The binder covers a surface of its target, a YbjN domain-containing protein from Myxococcota, that is built around one helix. That helix offers a hydrophobic face, with an acidic loop at one end, a lysine at the other and the edge of a strand nearby.

Target sequence: MPTWAEVQEYARSKYKLAEDKENSFKLVFEYQNKRLQAVIVSRFEAMNREWCDFASAACRLNQMNPEVALRKNFDFAVGGLALDREIYVVRYSVQMATMDMEEFELPLHVVASTADKIEQEFAAADDF

Starting minibinder, 64 residues: MKSVAEQYREAVDKAASSGDQDDYILILVLAMTSPKKEDRREQVRIFFENAERLSKHFAFPIPN

Predicted complex (target, then binder):
């Protein structure tokens, strides 16, 4: 099972990191139209275990009704929406002890794609 | 009876051709949640084997 240091070194070797801190790093997904979607990967401790958290911002609190957000959460098979201050964030956490390195990369895609889908829904709602 | 790998390849082909976000999220979730480790490893391999096709519709991390 990987350590946090091994995860972080793997990410450094494979991706351009927009931020690189002791307990977190940020990487960027790029679309064909050059739009970008950031993913923050963080280490945290809870329940006497070490966790890897994957998060990508979807939209601001004033852009989506909280009741709508809760209803969208019901449909998530993996991960969910959370509110971090004024920002809705798509989050997924995995325990480091149970994580295979081969499986590290898919959570990145899930949170980025899910957050982008929600953001696109907001952009369409902003058009008259 | 189609194998797990054959079913996954069909799902990947559908996502790659449709460009539909729901089809894409499905192939990600399937590869993360298949109950057998060997199936997950094979599904991950199939996913990345098709990364060029998928990248025409869906975002991928900027490489180092």
């Amino acid at each position: 099972m990987p350590t946090w240091a091994e995860v972080q070194e793997y990410a450094r070797s494979k991706y351009k990191l927009a931020e690189d801190k002791e307990n977190s790093f940020k990487l960027v997904f790029e679309y064909q139209n050059k739009r970008l979607q950031a993913v923050i990967v963080s280490r945290f401790e809870a329940m006497n275990r070490e966790w890897c958290d994957f998060a990508s911002a979807a939209c601001r609190l004033n852009q989506m009704n909280p009741e709508v957000a809760l209803r969208k959460n019901f449909d998530f098979a993996v991960g969910g929406l959370a509110l971090d201050r004024e920002i809705y964030v798509v989050r997924y956490s995995v325990q480091m002890a149970t994580m295979d390195m081969e499986e590290f990369e898919l959570p990145l895609h899930v949170v980025a794609s899910t957050a982008d889908k929600i953001e696109q829904e907001f952009a369409a709602a902003d058009d008259f | 009876m189609k194998s797990v790998a054959e079913q996954y390849r069909e799902a990947v082909d559908k996502a790659a051709s449709s460009g539909d976000q729901d089809d894409y999220i499905l192939i990600l979730v399937l590869a993360m949640t298949s109950p057998k480790k060997e199936d997950r490893r094979e599904q991950v391999r199939i996913f990345f084997e098709n990364a060029e096709r998928l990248s025409k519709h869906f975002a991928f991390p900027i490489p180092n």

At the outset, the binder's second and third helices lie against the target's helix and acidic loop, while its C-terminal tail follows the strand. All structures and outcomes described here are computed predictions, and none has been measured. Each mutant is made from and compared with the current lead, initially the starting design.

## Mutant 1: R41K and K56Q

Q: What happens when R41K and K56Q alter two basic residues in the binder's third helix?

A: The pair is predicted to be tolerated, and the current lead stays. R41 forms a salt bridge with target E102, whereas lysine only grazes target D100 and E102, so this bridge seems dispensable. Position 56 hardly reaches target Q32 with either side chain.

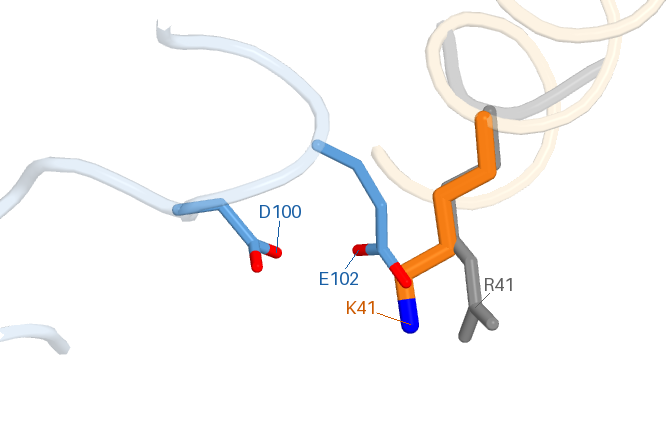
R41K is shown with the old side chain in gray, the new one in orange and target D100 and E102 in blue. Here and below, any dashes link polar atoms that lie close in one sampled model; a bond that most other predictions lack is treated as absent in the text.

## Mutant 2: M32W

Q: How does M32W, a larger hydrophobic residue in the second helix, fare?

A: It comes out behind in the prediction and is dropped. Methionine nestles among target V78, Y92, L106, P107 and V110. Tryptophan instead lies against target E102 and E105, hydrogen bonding to the E102 backbone. Binder Y24 also loses its hydrogen bond and K37 its salt bridge, suggesting that the rigid ring fits the hydrophobic patch poorly and shifts the binder.

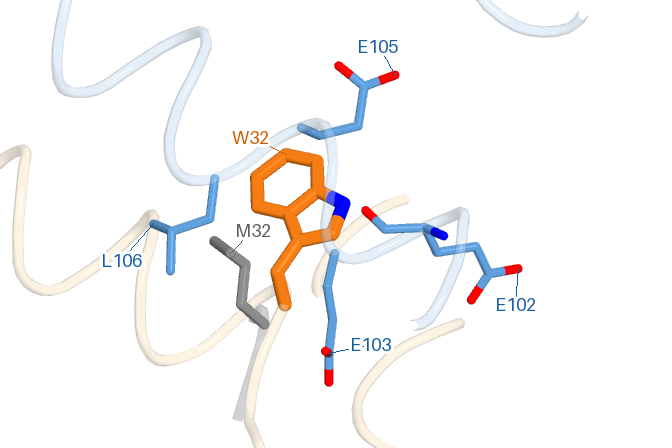
M32W appears near target E102, E103, E105 and L106, with the old binder laid onto the new pose.

## Mutant 3: M32A

Q: And if M32A shrinks the same side chain?

A: This mutant is predicted to bind more weakly, so methionine stays. Alanine keeps only faint contact with target Y92 and L106. Together, the two substitutions suggest that the patch needs a side chain long enough to fill it and flexible enough to follow its shape.

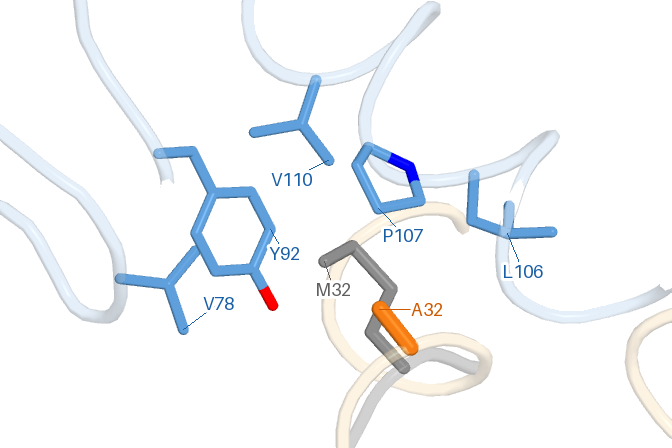
M32A is drawn with target V78, Y92, L106, P107 and V110.

## Mutant 4: A51R and N64K

Q: What comes of adding positive charges with A51R in the third helix and N64K at the tail's tip?

A: The predicted effect is neutral, and neither is kept. Position 51 has no lasting target contact before or after. Lysine at 64 gives up asparagine's hydrogen bond to the target R12 backbone, but retains the main-chain bond to target K14 and rests against S13 and Y15.

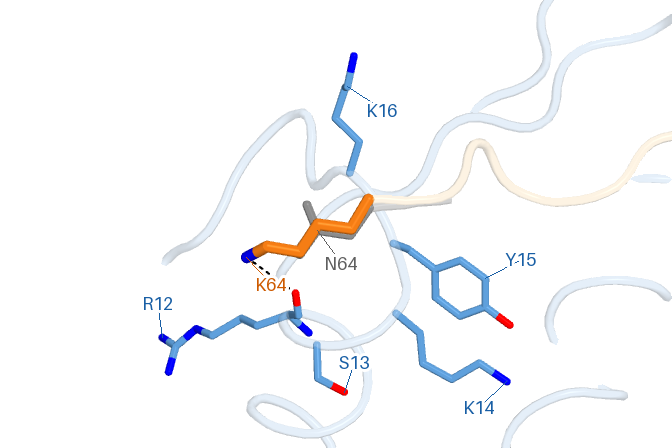
N64K sits beside target residues R12 through K16.

## Mutant 5: K56L and F60W

Q: How does the interface respond to K56L together with F60W, a larger ring in the tail?

A: The modelled interface holds steady, leaving the current lead in place. Like phenylalanine, tryptophan leans on target H109 and pairs its backbone with target E30. Leucine at 56 remains at the fringe, near target Q32.

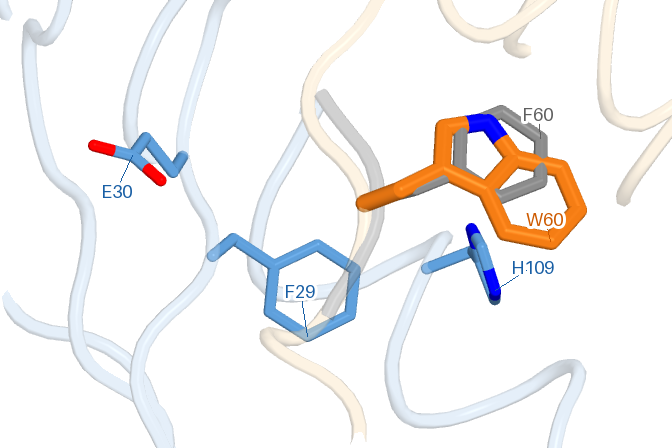
F60W is shown with target F29, E30 and H109.

## Mutant 6: Y24R and F47M

Q: What if Y24R in the second helix and F47M in the third replace two aromatic rings?

A: The pair is predicted to be severely damaging and is discarded. Y24 normally hydrogen bonds to target H109 and touches S113, while F47 covers target L106 and H109. The mutant cannot be placed reliably on the target, so its contacts are unknown and neither substitution can be singled out.

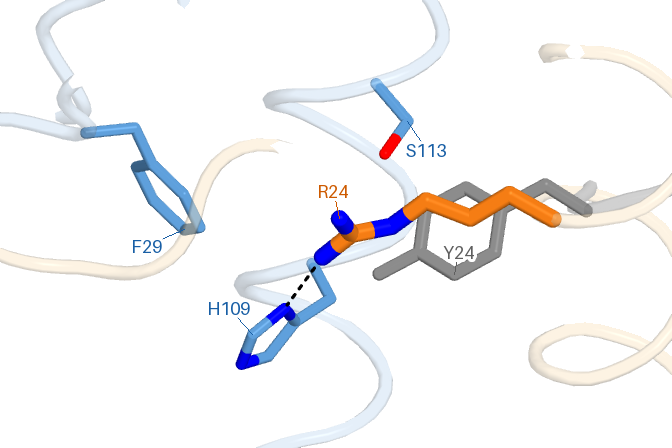
Y24R is drawn with target F29, H109 and S113.

## Mutant 7: F47S

Q: What does F47S do on its own?

A: It comes out level in the prediction and is not adopted. Serine abandons the ring's contacts with target L106 and H109, and neighbouring F48 loses its packing too, while binder I25, A31 and R41 gain contacts. The ring at 47 appears optional, which casts suspicion on Y24R in the previous mutant without proving it responsible.

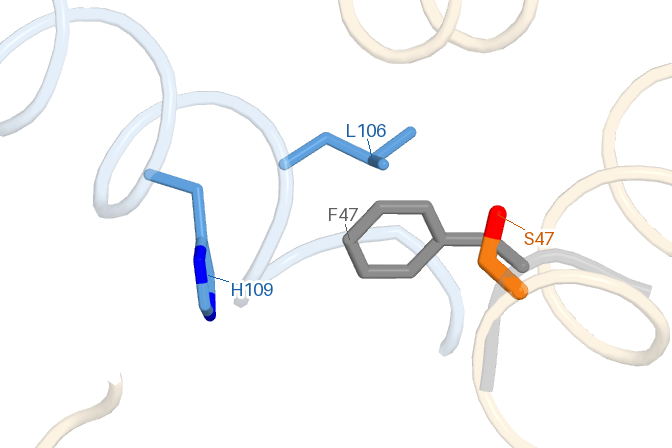
F47S appears beside target L106 and H109.

## Mutant 8: R40E and I62T

Q: Where do R40E in the third helix and I62T in the tail leave the design?

A: The modelled interface deteriorates, and both are dropped. R40's salt bridge with target E103 gives way to two negative charges close together. Threonine at 62 preserves the backbone bonds to target K16 and V28 but loses isoleucine's packing against V28 and E30. Binder F60 also loses its backbone bond. Repulsion, a looser tail or both could be responsible.

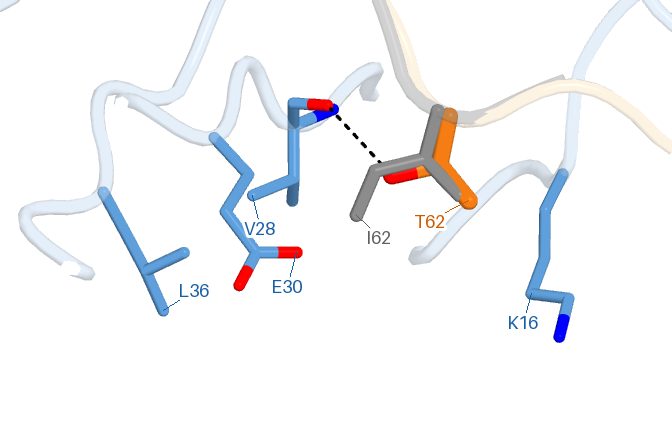
I62T is shown with target K16, V28, E30 and L36.

## Mutant 9: A31M and N64W

Q: What follows when A31M adds bulk to the second helix and N64W adds it to the tail?

A: The predicted effect is strongly negative, so the current lead stands. A31 only skims target L106, while N64 hydrogen bonds to the backbone of target R12 and K14. No dependable arrangement emerges for the mutant complex, so crowding at either site is only a possibility.

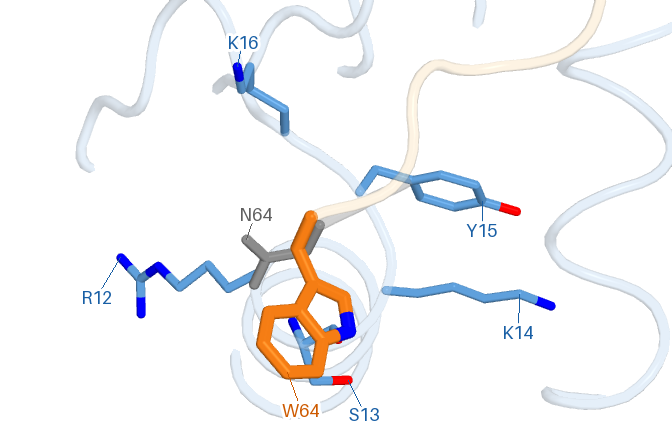
N64W is drawn with target residues R12 through K16.

## Mutant 10: Q21T

Q: How does Q21T, early in the second helix, affect the design?

A: It is predicted to be advantageous, and this mutant becomes the current lead. Both glutamine and threonine rest against target K117, and elsewhere binder M32 loses touch with target V78. These contacts do not explain the gain.

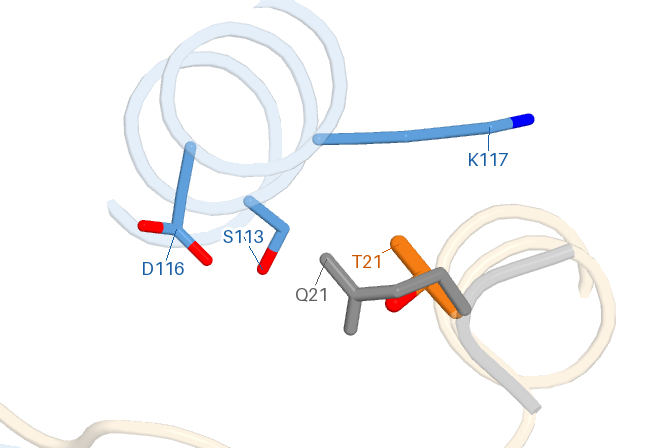
Q21T sits near target S113, D116 and K117.

## Mutant 11: V29I and A59L

Q: What results from enlarging two hydrophobic residues, with V29I in the second helix and A59L in the tail?

A: Predicted binding is about the same, and neither is carried forward. Isoleucine adds target A77 to valine's contact with V78. Leucine keeps alanine's contacts with target F29, E30 and Y31 and also reaches Q37 and D116. Touching more residues does not necessarily improve a design.

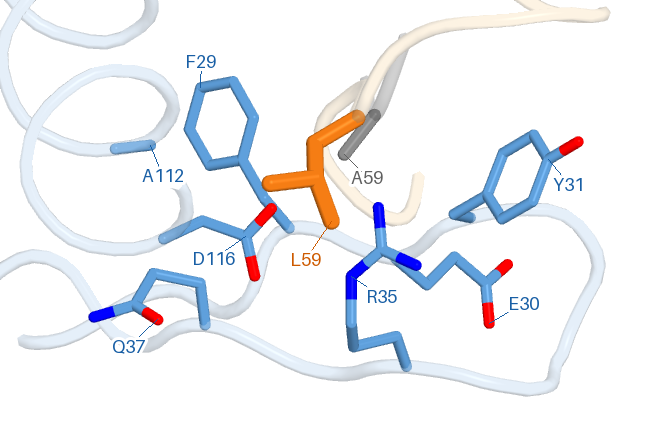
A59L is shown among target F29, E30, Y31, Q37 and D116.

## Mutant 12: R41M and A59S

Q: Suppose R41M removes a charge while A59S adds a hydroxyl: what then?

A: The pair is predicted to be tolerated, with no change of lead. Methionine lies along target E102 and E103 without arginine's salt bridge, again suggesting that the bridge is optional. Serine meets target F29, E30 and Y31 just as alanine does.

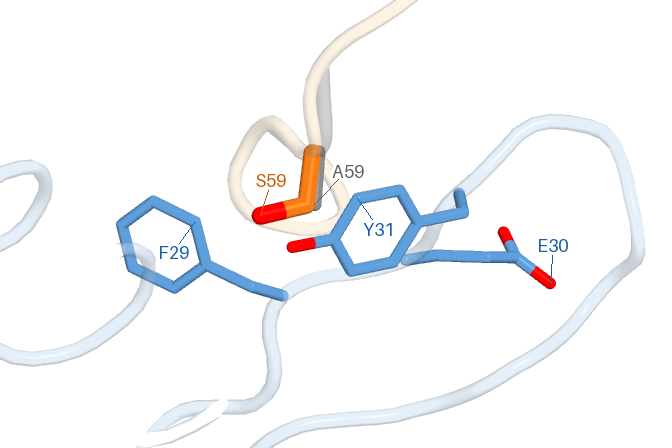
A59S appears with target F29, E30 and Y31.

## Mutant 13: S18T and I25L

Q: What do two conservative substitutions, S18T in the first helix and I25L in the second, bring?

A: The mutant comes out ahead in the prediction and becomes the current lead. Position 18 makes no sustained target contact in either form. Isoleucine at 25 only brushes target S113 and T114, whereas leucine settles against V110, although binder V44 loses its packing with target L106. The new hydrophobic contact may help, but neither substitution is tested alone.

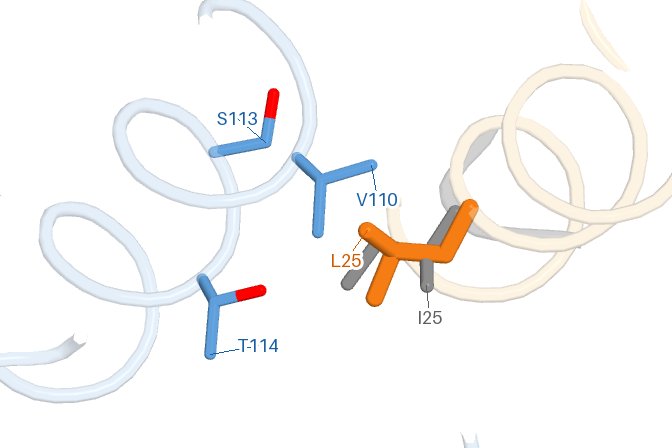
I25L is drawn with target V110, S113 and T114.

## Mutant 14: F58Y

Q: Does F58Y, which adds a hydroxyl to a ring in the tail, change anything?

A: The predicted effect is neutral, and phenylalanine stays. Either ring makes only glancing contact with target Y31, so the hydroxyl probably has little to engage or disturb.

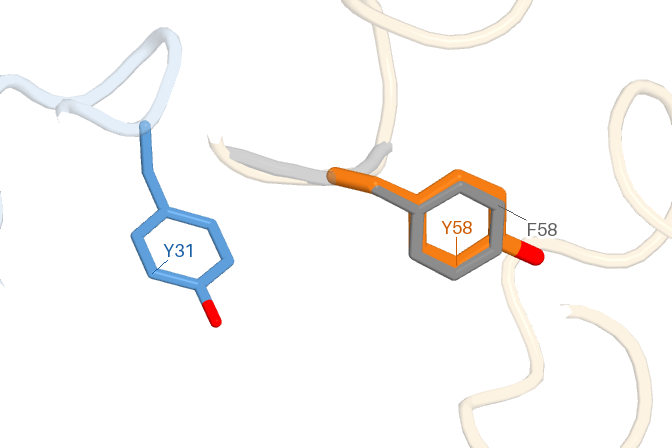
F58Y is shown next to target Y31.

## Mutant 15: K56S and F60Y

Q: What about the same ring change at another tail position, F60Y, combined with K56S?

A: This mutant is predicted to bind much more weakly and is discarded. Tyrosine retains the backbone bond to target E30 and the contact with H109, and position 56 stays marginal to target Q32. The contacts leave the drop unexplained, and size alone is an unlikely cause, since tryptophan is tolerated at 60.

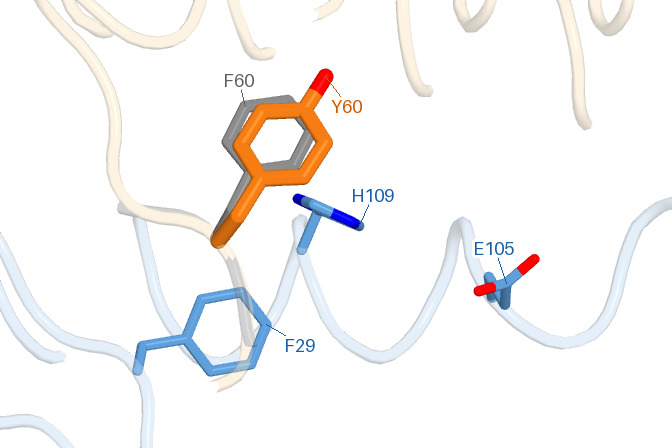
F60Y sits near target F29, E105 and H109.

## Mutant 16: P63E

Q: How does the tail respond when P63E exchanges a proline for an acid?

A: The substitution is predicted to be tolerated but is not kept. Proline scarcely meets target K14, Y15 and K16. Glutamate lies against K14 but also approaches the like-charged target E105, while binder N64 trades packing for new hydrogen bonds. Gains and costs may cancel.

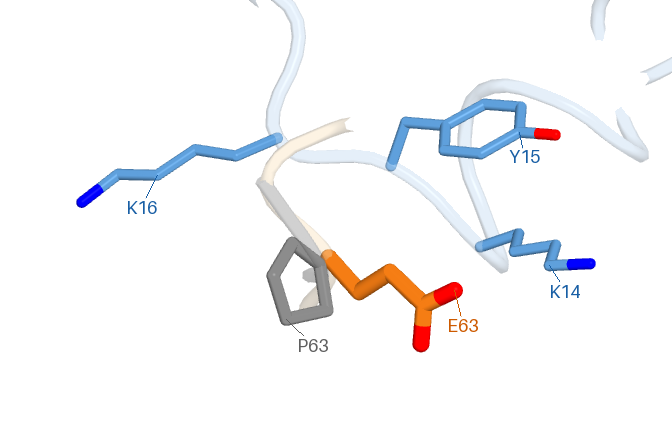
P63E appears alongside target K14, Y15 and K16.

## Mutant 17: F48E and A59T

Q: What is the effect of F48E in the third helix together with A59T?

A: The modelled interface deteriorates sharply, and the current lead stays. F48 rests against target E105, whereas glutamate finds no stable partner, and binder F47 loses target L106. Threonine at 59 keeps target F29 and Y31 but loses E30. Since 59 accepts leucine and serine, an acid near the target's acidic region is the likelier cause, though threonine may contribute.

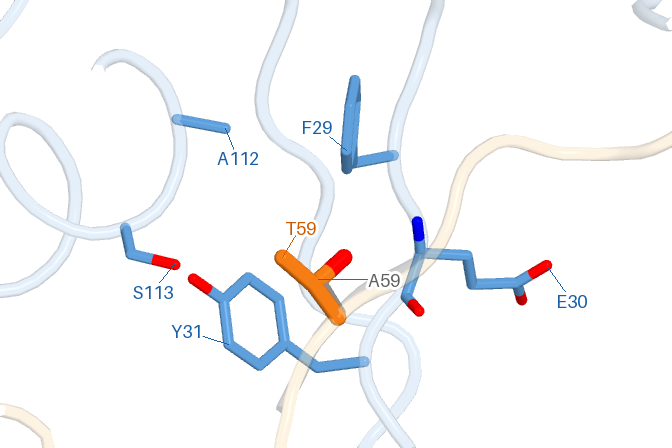
A59T is drawn with target F29, E30, Y31, A112 and S113.

## Mutant 18: A31R

Q: What happens when A31R places a positive charge near the target's acidic loop?

A: It falls far behind in the prediction and is dropped. Alanine makes little contact with target E103 and L106, while arginine forms a salt bridge with E103 and a hydrogen bond to the target T98 backbone. However, binder M32 loses target L106 and P107. The long side chain seems to gain polar contacts at the expense of hydrophobic packing.

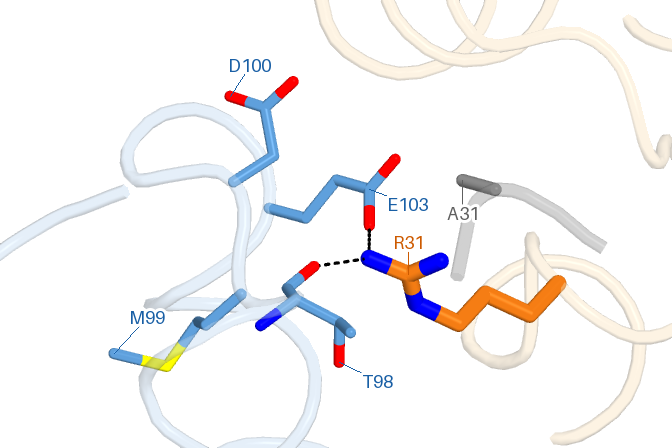
A31R is shown with target T98, M99, D100 and E103, with the old binder laid onto the new pose.

## Mutant 19: L25I and V44R

Q: What happens when L25I restores isoleucine and V44R places a positive charge on the third helix?

A: The mutant is predicted to bind more tightly and becomes the current lead. Valine only grazes target E102, E103 and L106. Arginine lies against them, forms salt bridges with the glutamates and hydrogen bonds to the E102 backbone. Position 25 gives up its contact with target V110, so arginine is the more plausible source of the gain, though it is not tested alone.

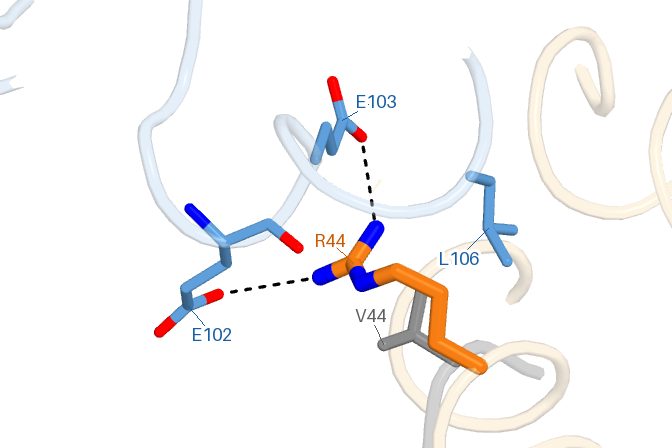
V44R appears with target E102, E103 and L106.

## What the target wants

The best design overall is mutant 19, which carries S18T, Q21T and V44R relative to the start. It comes out far ahead of the starting design in the prediction, and its interface is modelled with confidence.

Final sequence: MKSVAEQYREAVDKAASTGDTDDYILILVLAMTSPKKEDRREQRRIFFENAERLSKHFAFPIPN

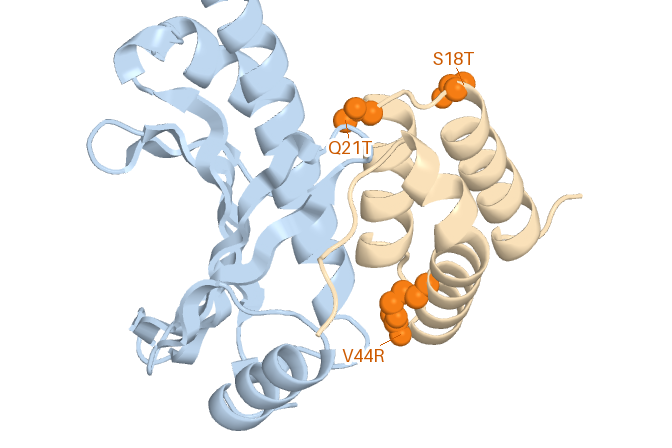
The whole final complex shows the target in pale blue and the binder in pale orange, with the side chains from S18T, Q21T and V44R as orange spheres.

At the centre, the predictions favor a close hydrophobic fit around target L106 and V110, supplied by binder L28 and M32 and flanked by F47 and F48. Flexible methionine at 32 outperforms both alanine and tryptophan, and neighbouring 31 appears best kept small. The ring at 47 can be spared. Y24 and F48 are prudent to retain, although the evidence for each comes from paired substitutions.

Around that centre, the predictions favor complementary charge in the proper place. Binder K37, R40 and R44 meet target D100, E102 and E103, while the charge at 41 seems optional. At the other end, binder D22 pairs with target K117, and threonine is preferred to glutamine at 21. Acids at 40 or 48 occur only in mutants that fall behind, and arginine at 31 is best avoided despite its salt bridge.

Along the strand edge, the favored designs keep the backbone bonds of binder F60, I62 and N64 to target E30, V28, K16 and K14. Tail positions 58, 59 and 63 allow some variety, whereas A59T, F60Y, I62T and N64W each belong to an unfavorable pair and warrant caution. Overall, the predictions favor new polar contacts that leave the hydrophobic centre and the tail's backbone pairing in place.